The target, a cyclic nucleotide-binding domain-containing protein from Pseudomonas: MQTIDLALLSDILPAEAFQQMSAFGALSDEFVKHVLAAGELLGLTEDEQLYHRGERADCFYVVLKGCLEVYQDTETGREVIHTACEGESVGFAAVLAMRPRLFSSVAAGECIALKIPCQALASLQELDGDQFGIFFINLSRDMSRFMGDCIQRLPAANT

The starting design, an 82-residue minibinder: MDILDELLEYVDEDDVKNFNDMFLVVSAMMDEFYDLVDNGDLDDEIEKKFMKLFAKLFKDYKKKNGIELTEAYEKQDEEFFR

Modelled complex:
Amino acid sequence: MQTIDLALLSDILPAEAFQQMSAFGALSDEFVKHVLAAGELLGLTEDEQLYHRGERADCFYVVLKGCLEVYQDTETGREVIHTACEGESVGFAAVLAMRPRLFSSVAAGECIALKIPCQALASLQELDGDQFGIFFINLSRDMSRFMGDCIQRLPAANT
Amino acid sequence: MDILDELLEYVDEDDVKNFNDMFLVVSAMMDEFYDLVDNGDLDDEIEKKFMKLFAKLFKDYKKKNGIELTEAYEKQDEEFFR
């Protein structure tokens, strides 16, 4: 896991890419810059662990390139519950619920992710409440897709 | 348990006025989601309740705060809320 200098991000992604991203849709370029600055840019390789089930949730992630897998260990092996790719966020539900991680997460190949600490949320809201509201809706939409995958993949009571 | 039904009534009564109200409802929804996962009680009917909550909540928040978004963004909302 390697921290990438934010100044190098323009060599990796064109400025227009953020408007196509689930997490950054309808946000001004200026607010996107503030979100990027509030986080830590991470380079990840295949199977590199982001977090384990049961860990304290003090941050969430936005995928900028590649994919992250959210999984659980079962008696028969690893079961992927949800895959988040470019523009999608991961791990926000546990931050909001103030609960330990439900599942584990790994990089699915080479990945660049923005790690956003939960402490940044209040600062971003104070900076621009209307833009933060849109950001919150974007993150919630990603959570809703994740919930749908949980319903498809997790067994209803006792199978 | 009908925590989601109670939240649906709260949202339907137009009691969500600002960001803090929205945040509290979504936080309560995620707290209930955790319990439903632990109990193995997730199903299609529960998913419908979550989708109704998100749809109403975000529509009301945007309206009350004068937030106007592009056609592309609103199309995402339409597909999302079926």
């Amino acid at each position: 896991m390697q921290t990438i200098d934010l100044a190098l991000l323009s060599d990796i992604l064109p400025a227009e890419a953020f408007q196509q991203m689930s997490a950054f849709g309808a946000l001004s370029d200026e607010f996107v810059k503030h979100v990027l600055a509030a986080g830590e840019l991470l380079g990840l390789t295949e199977d590199e662990q982001l977090y384990h089930r049961g860990e304290r949730a003090d941050c969430f992630y936005v995928v900028l390139k590649g994919c992250l897998e959210v999984y659980q260990d079962t008696e028969t092996g690893r079961e992927v519950i949800h895959t988040a790719c470019e523009g999608e966020s991961v791990g926000f539900a546990a931050v909001l619920a103030m609960r330990p991680r439900l599942f584990s997460s790994v990089a699915a190949g080479e990945c660049i992710a923005l790690k956003i600490p939960c402490q940044a949320l209040a600062s971003l809201q104070e900076l621009d409440g209307d833009q933060f509201g849109i950001f919150f809706i974007n993150l919630s939409r990603d959570m809703s897709r994740f919930m749908g995958d949980c319903i498809q993949r997790l067994p209803a009571a006792n199978t | 348990m009908d925590i989601l039904d109670e939240l649906l009534e709260y949202v339907d009564e137009d009691d969500v006025k600002n960001f803090n109200d929205m945040f509290l409802v979504v936080s309560a929804m995620m707290d209930e989601f955790y319990d439903l996962v632990d109990n193995g009680d997730l199903d299609d009917e529960i998913e419908k309740k979550f989708m109704k909550l998100f749809a109403k909540l975000f529509k009301d928040y945007k309206k009350k705060n004068g937030i106007e978004l592009t056609e592309a963004y609103e199309k995402q909302d339409e597909e999302f809320f079926r």

The site was mostly helical. The binder's second helix lay across target Leu96, Phe136 and Met147 and reached loop residue Arg99. Its third and fourth helices met the target stretch that includes Ile137, Ser140, Arg141 and Ser144.

All structures and binding outcomes here were computed, not measured. Each design was built on the best one so far, the incumbent, and compared with it.

## Design 1: Asn20Glu

Swapping in Asn20Glu left predicted binding about level with the starting design. Both side chains only grazed target Gln125, so the new negative charge had little to act on.

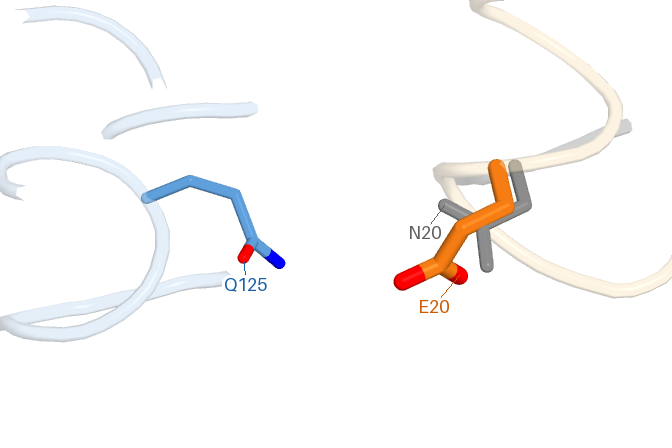
Asn20Glu beside target Gln125, with the old side chain in gray, the new one in orange and target residues in blue. Here and below, any dashes link polar atoms that lie close in one sampled model; the text goes by what most predictions agree on, which may be fewer bonds.

## Design 2: Phe80Trp

With Phe80Trp in place, the target was engaged about as well as before in the prediction. The phenylalanine had rested against target Arg141 and Ser144. The larger ring kept Arg141 and reached Arg145, while binder Phe81 took over at Ser144, a reshuffle with no evident gain.

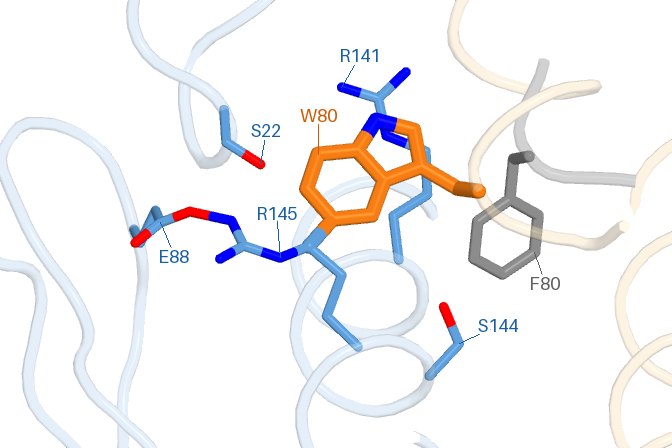
Phe80Trp with target Arg141, Ser144 and Arg145.

## Design 3: Tyr73Gln + Gln76Phe

The predicted effect of Tyr73Gln + Gln76Phe on binding was positive, and this design became the incumbent. Tyr73 had touched target Gly25, Ala26 and Arg141, hydrogen bonding to Asn138 and Arg141. Glutamine kept the Asn138 bond, still leaned on Gly25 and Arg141, and bonded to the Gly25 backbone. Binder Thr70 picked up contact with Gly25 and Ala26.

Gln76 had hardly reached target Arg141, whereas phenylalanine lay against both Arg141 and Arg145. Aromatic rings sit well against arginine side chains, so this may have helped, but neither mutation was tried alone.

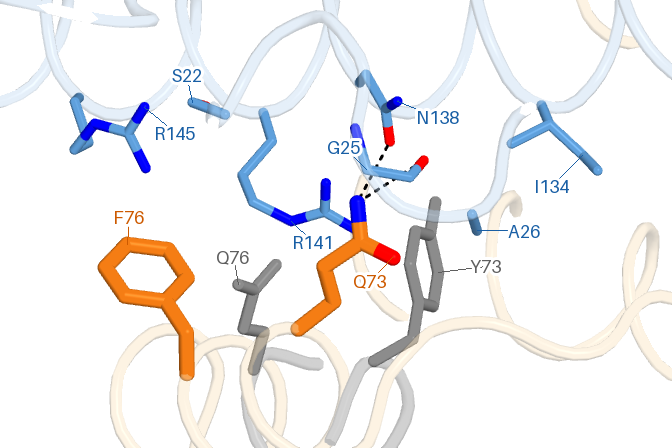
Tyr73Gln + Gln76Phe with target Gly25, Ala26, Asn138, Arg141 and Arg145.

## Design 4: Phe54Gln

As a result of Phe54Gln, predicted affinity decreased sharply. The ring had covered target Ser140, Ser144 and Met147. Glutamine offered only a hydrogen bond to Ser144, and binder Met51 and Phe58 also lost contacts. Despite the serines, this patch apparently needed a broad nonpolar side chain more than a polar partner.

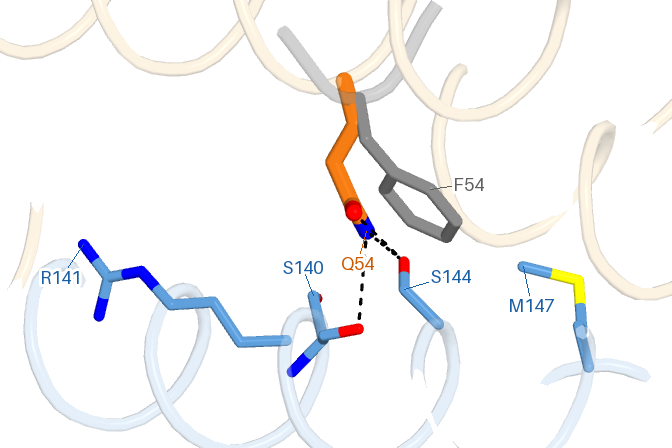
Phe54Gln with target Ser140, Ser144 and Met147.

## Design 5: Asp35Asn

With Asp35Asn, the binder's modelled affinity stayed about where it was. A salt bridge to target Arg99 became a neutral hydrogen bond. That seemed sufficient, perhaps because binder Asp31 still paired with the same arginine.

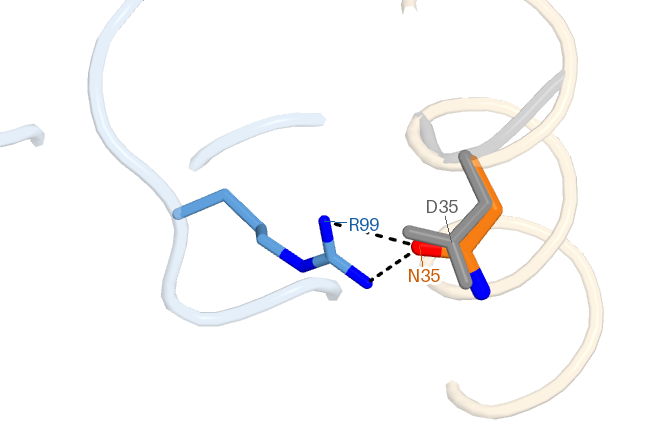
Asp35Asn beside target Arg99.

## Design 6: Phe80Arg

Phe80Arg made predicted binding stronger and was carried into a new incumbent. The phenylalanine, by now touching only target Ser144, gave way to an arginine that hydrogen bonded to that residue's backbone. Binder Leu69 gained contact with target Ile134, and binder Phe81 with target Arg141, while a few other contacts slipped. A polar side chain may suit this position better than a sparsely packed ring, though the gain could not be pinned on the new bond.

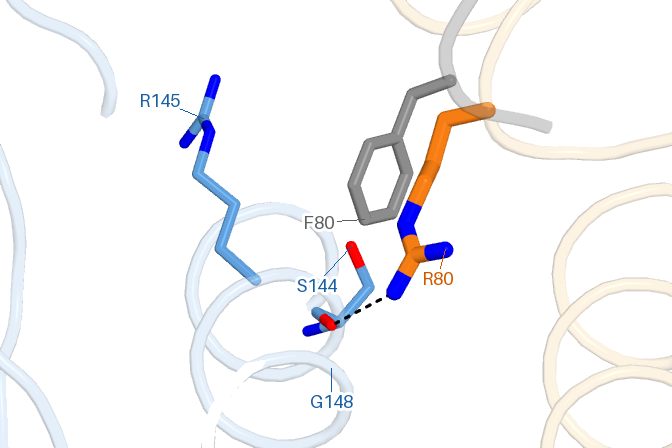
Phe80Arg with target Ser144, Arg145 and Gly148.

## Design 7: Leu24Asn + Tyr34Phe

Swapping in Leu24Asn + Tyr34Phe gave a binder expected to perform much like the incumbent. Position 24 had no lasting target contact either way. Phe34 lost the tyrosine's hydrogen bond to the backbone of target Ala94 but still nestled among Ala93, Ala94, Ala97, Arg99 and Leu102. The ring seemed to matter more than its hydroxyl.

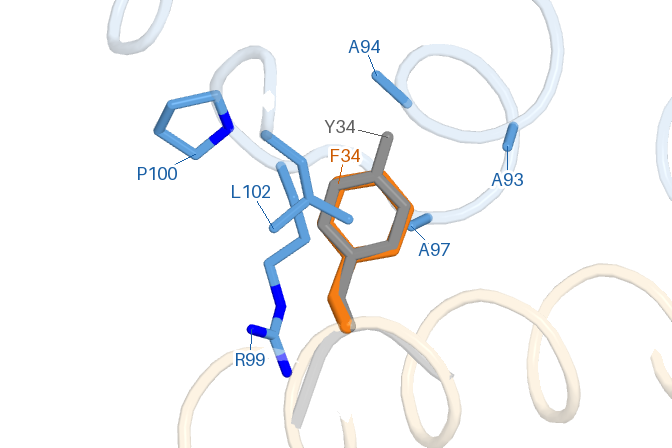
Tyr34Phe among target Ala93, Ala94, Ala97, Arg99 and Leu102.

## Design 8: Asp31Ser

With Asp31Ser in place, the model had the target engaged about as well as by the incumbent. Serine replaced the salt bridge to target Arg99 with a hydrogen bond, and the backbone hydrogen bond survived. With binder Asp35 still present, this charge looked dispensable.

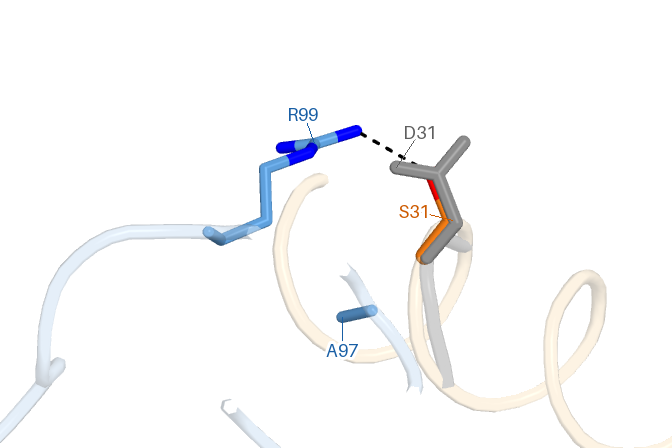
Asp31Ser with target Ala97 and Arg99.

## Design 9: Ile3Leu + Asp31Ser

The computed effect of Ile3Leu + Asp31Ser was neutral. Ser31 again traded the salt bridge for a hydrogen bond to target Arg99. Position 3, in the binder's first helix, had no steady hold on the target with either isomer.

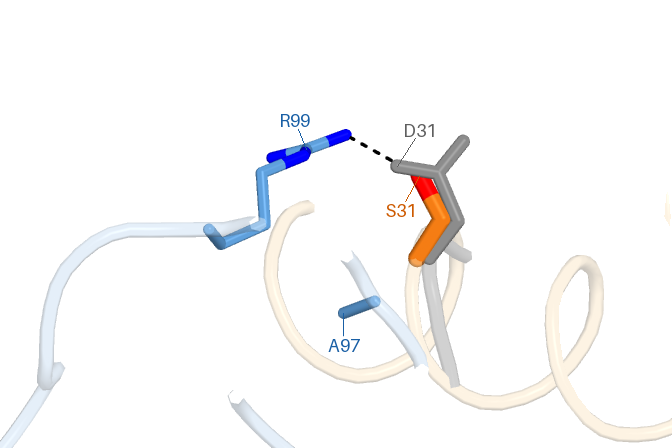
Asp31Ser, from the double mutant, with target Ala97 and Arg99.

## Design 10: Leu24Asn

After Leu24Asn alone, predicted affinity held. Neither residue made sustained contact with the target, which probably explains why going from nonpolar to polar mattered so little.

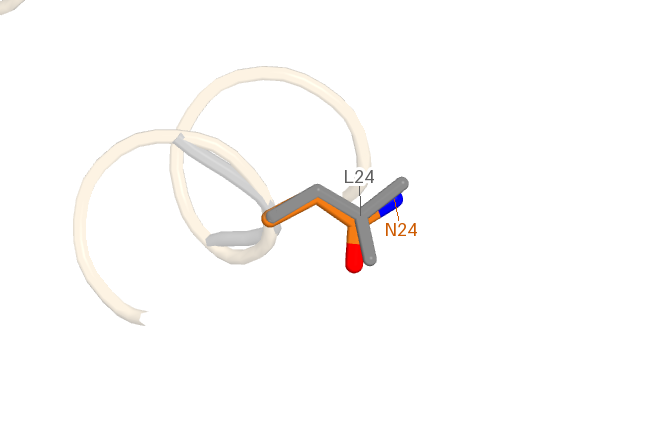
Leu24Asn, with no target residue close enough to be drawn.

## Design 11: Met22Ile + Phe54Glu

With Met22Ile + Phe54Glu, the binder's predicted affinity fell steeply. Isoleucine preserved the methionine's contact with target Phe136. Glu54, however, gave up the ring's packing on target Ser140 and Ser144 and merely brushed Arg141. Binder Phe50 picked up those serines, but binder Met51, Leu69 and Gln73 lost contacts. Given the result of Phe54Gln, losing the ring was the likelier cause, although Met22Ile was never tested separately.

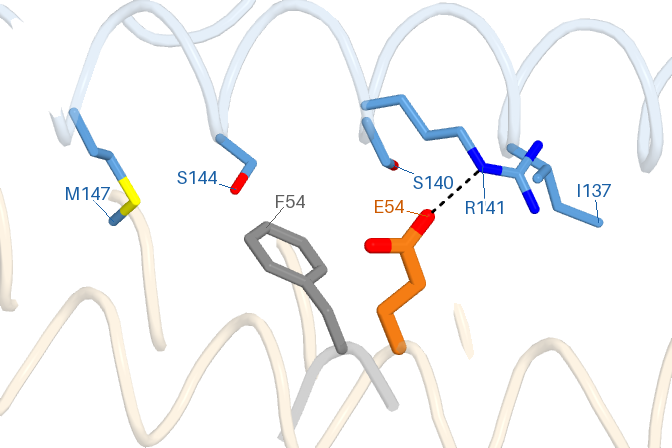
Phe54Glu with target Ser140, Arg141, Ser144 and Met147.

## Design 12: Ala72Glu

Ala72Glu made no real difference to modelled binding. Although it sat next to binder Gln73 in the fourth helix, neither alanine nor glutamate found a steady partner on the target.

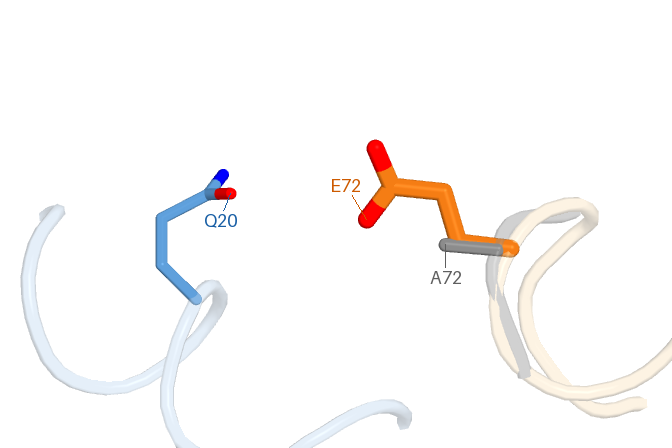
Ala72Glu with target Gln20.

## Design 13: Glu47Lys + Phe76Tyr

Swapping in Glu47Lys + Phe76Tyr produced a weaker binder in the prediction. Lys47 lay against target Ile151, as the glutamate had. Tyr76 stayed on target Arg141 but hydrogen bonded to Arg145 instead of packing against it, and binder Leu69 lost target Ile134. The charge reversal or the altered ring contact could have been responsible, and the contacts did not settle which.

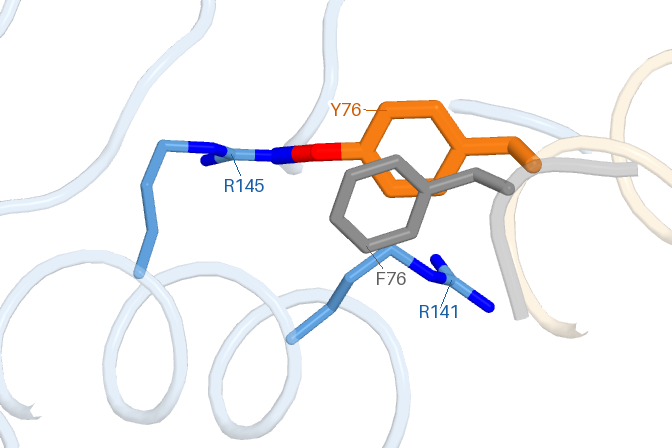
Phe76Tyr with target Arg141 and Arg145.

## Design 14: Glu68Asp

With Glu68Asp in place, predicted engagement of the target roughly matched the incumbent's. Both acidic side chains just skimmed target Ala26 from a binder loop. Binder Lys62 came near the like-charged target Arg141 and binder Leu69 left target Ile134, at no apparent cost.

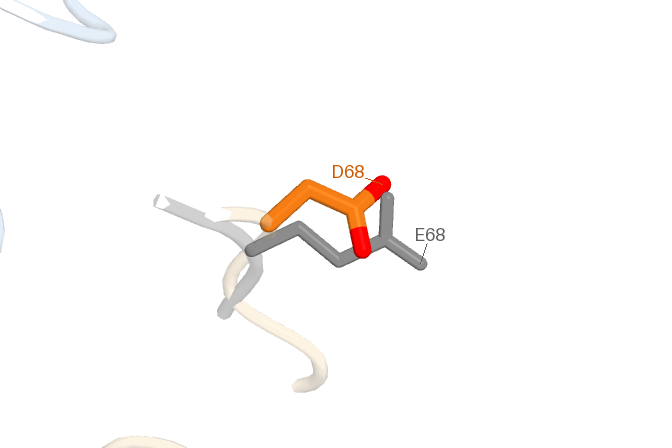
Glu68Asp, with no target residue near enough to show.

## Design 15: Gly40Trp + Tyr61Leu

The expected effect of Gly40Trp + Tyr61Leu on binding was neutral. Trp40 kept the glycine's backbone hydrogen bond to target Ala157 and added packing against Pro155 and Ala157. Leu61 touched target Phe136 and Ile137, where tyrosine had touched Gly133. Other contacts were both gained and lost, so the changes may have offset each other.

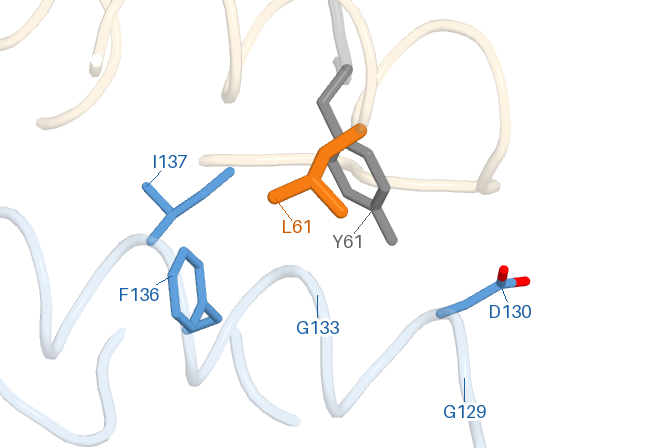
Tyr61Leu with target Gly133, Phe136 and Ile137.

## Design 16: Arg80Gln

Following Arg80Gln, computed affinity held. Glutamine hydrogen bonded to target Ser144, whose backbone the arginine had bound. Binder Leu69 and Phe81 lost the contacts gained with Phe80Arg, suggesting that neither those contacts nor the positive charge was essential.

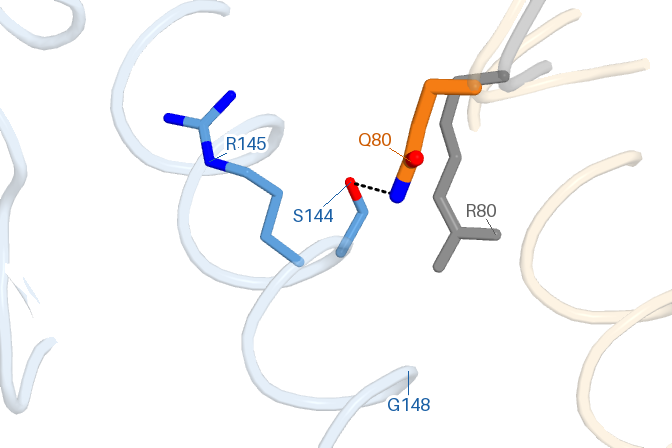
Arg80Gln with target Ser144, Arg145 and Gly148.

## Design 17: Tyr34Phe + Arg80His

With Tyr34Phe + Arg80His, predicted affinity stayed about where it was. Phe34 again kept its packing without the bond to target Ala94, and binder Phe33 gained contact with target Leu102. His80 made no lasting target contact, so even the Ser144 hydrogen bond appeared optional. The earlier gain may have come from replacing phenylalanine with something more polar, but the contacts left this unexplained.

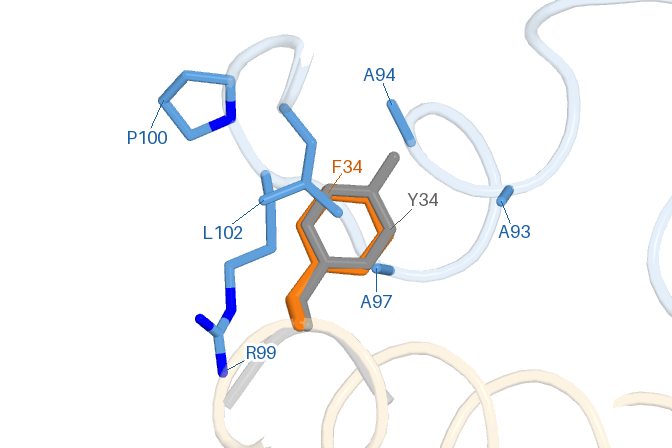
Tyr34Phe, from the pairing with Arg80His, among target Ala93, Ala94, Ala97, Arg99 and Leu102.

The best design overall was design 6, which carried Tyr73Gln + Gln76Phe + Phe80Arg. It was predicted to bind better than the start, with a confidently modelled interface.

Its sequence: MDILDELLEYVDEDDVKNFNDMFLVVSAMMDEFYDLVDNGDLDDEIEKKFMKLFAKLFKDYKKKNGIELTEAQEKFDEERFR

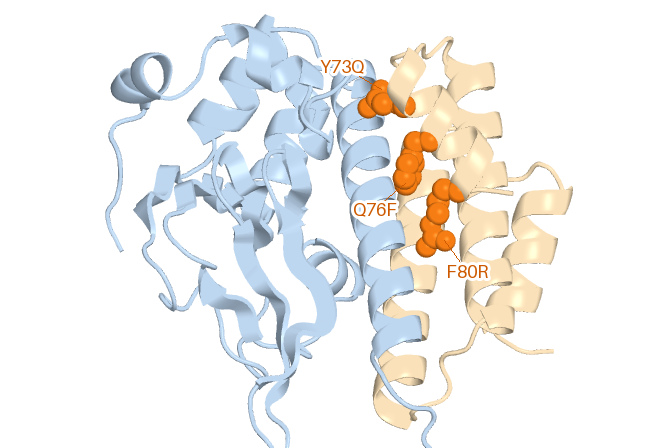
The whole final complex, with the target in pale blue, the binder in pale orange and side chains that differ from the start as orange spheres.

The predictions favored a broad nonpolar interface with adaptable polar contacts around it. The clearest requirement was binder Phe54 over target Ser140 and Ser144. Binder Phe19, Phe23 and Val26 covered target Phe136, while binder Met30, Phe33 and Phe50 met target Met147, though none of these was mutated. Binder position 34 accepted either tyrosine or phenylalanine.

In the binder's fourth helix, the favored pairing was Gln73, bonding to target Gly25 and Asn138, with Phe76 against target Arg141 and Arg145. Position 80 did better with arginine than phenylalanine, and glutamine or histidine served comparably. Near target Arg99, either binder Asp31 or Asp35 could become a neutral hydrogen-bonding residue, but removing both charges was untested. Mutations at binder positions with little or no target contact gained nothing.

Above all, the predictions argued against a polar or acidic replacement for Phe54, and less strongly against combining Glu47Lys + Phe76Tyr.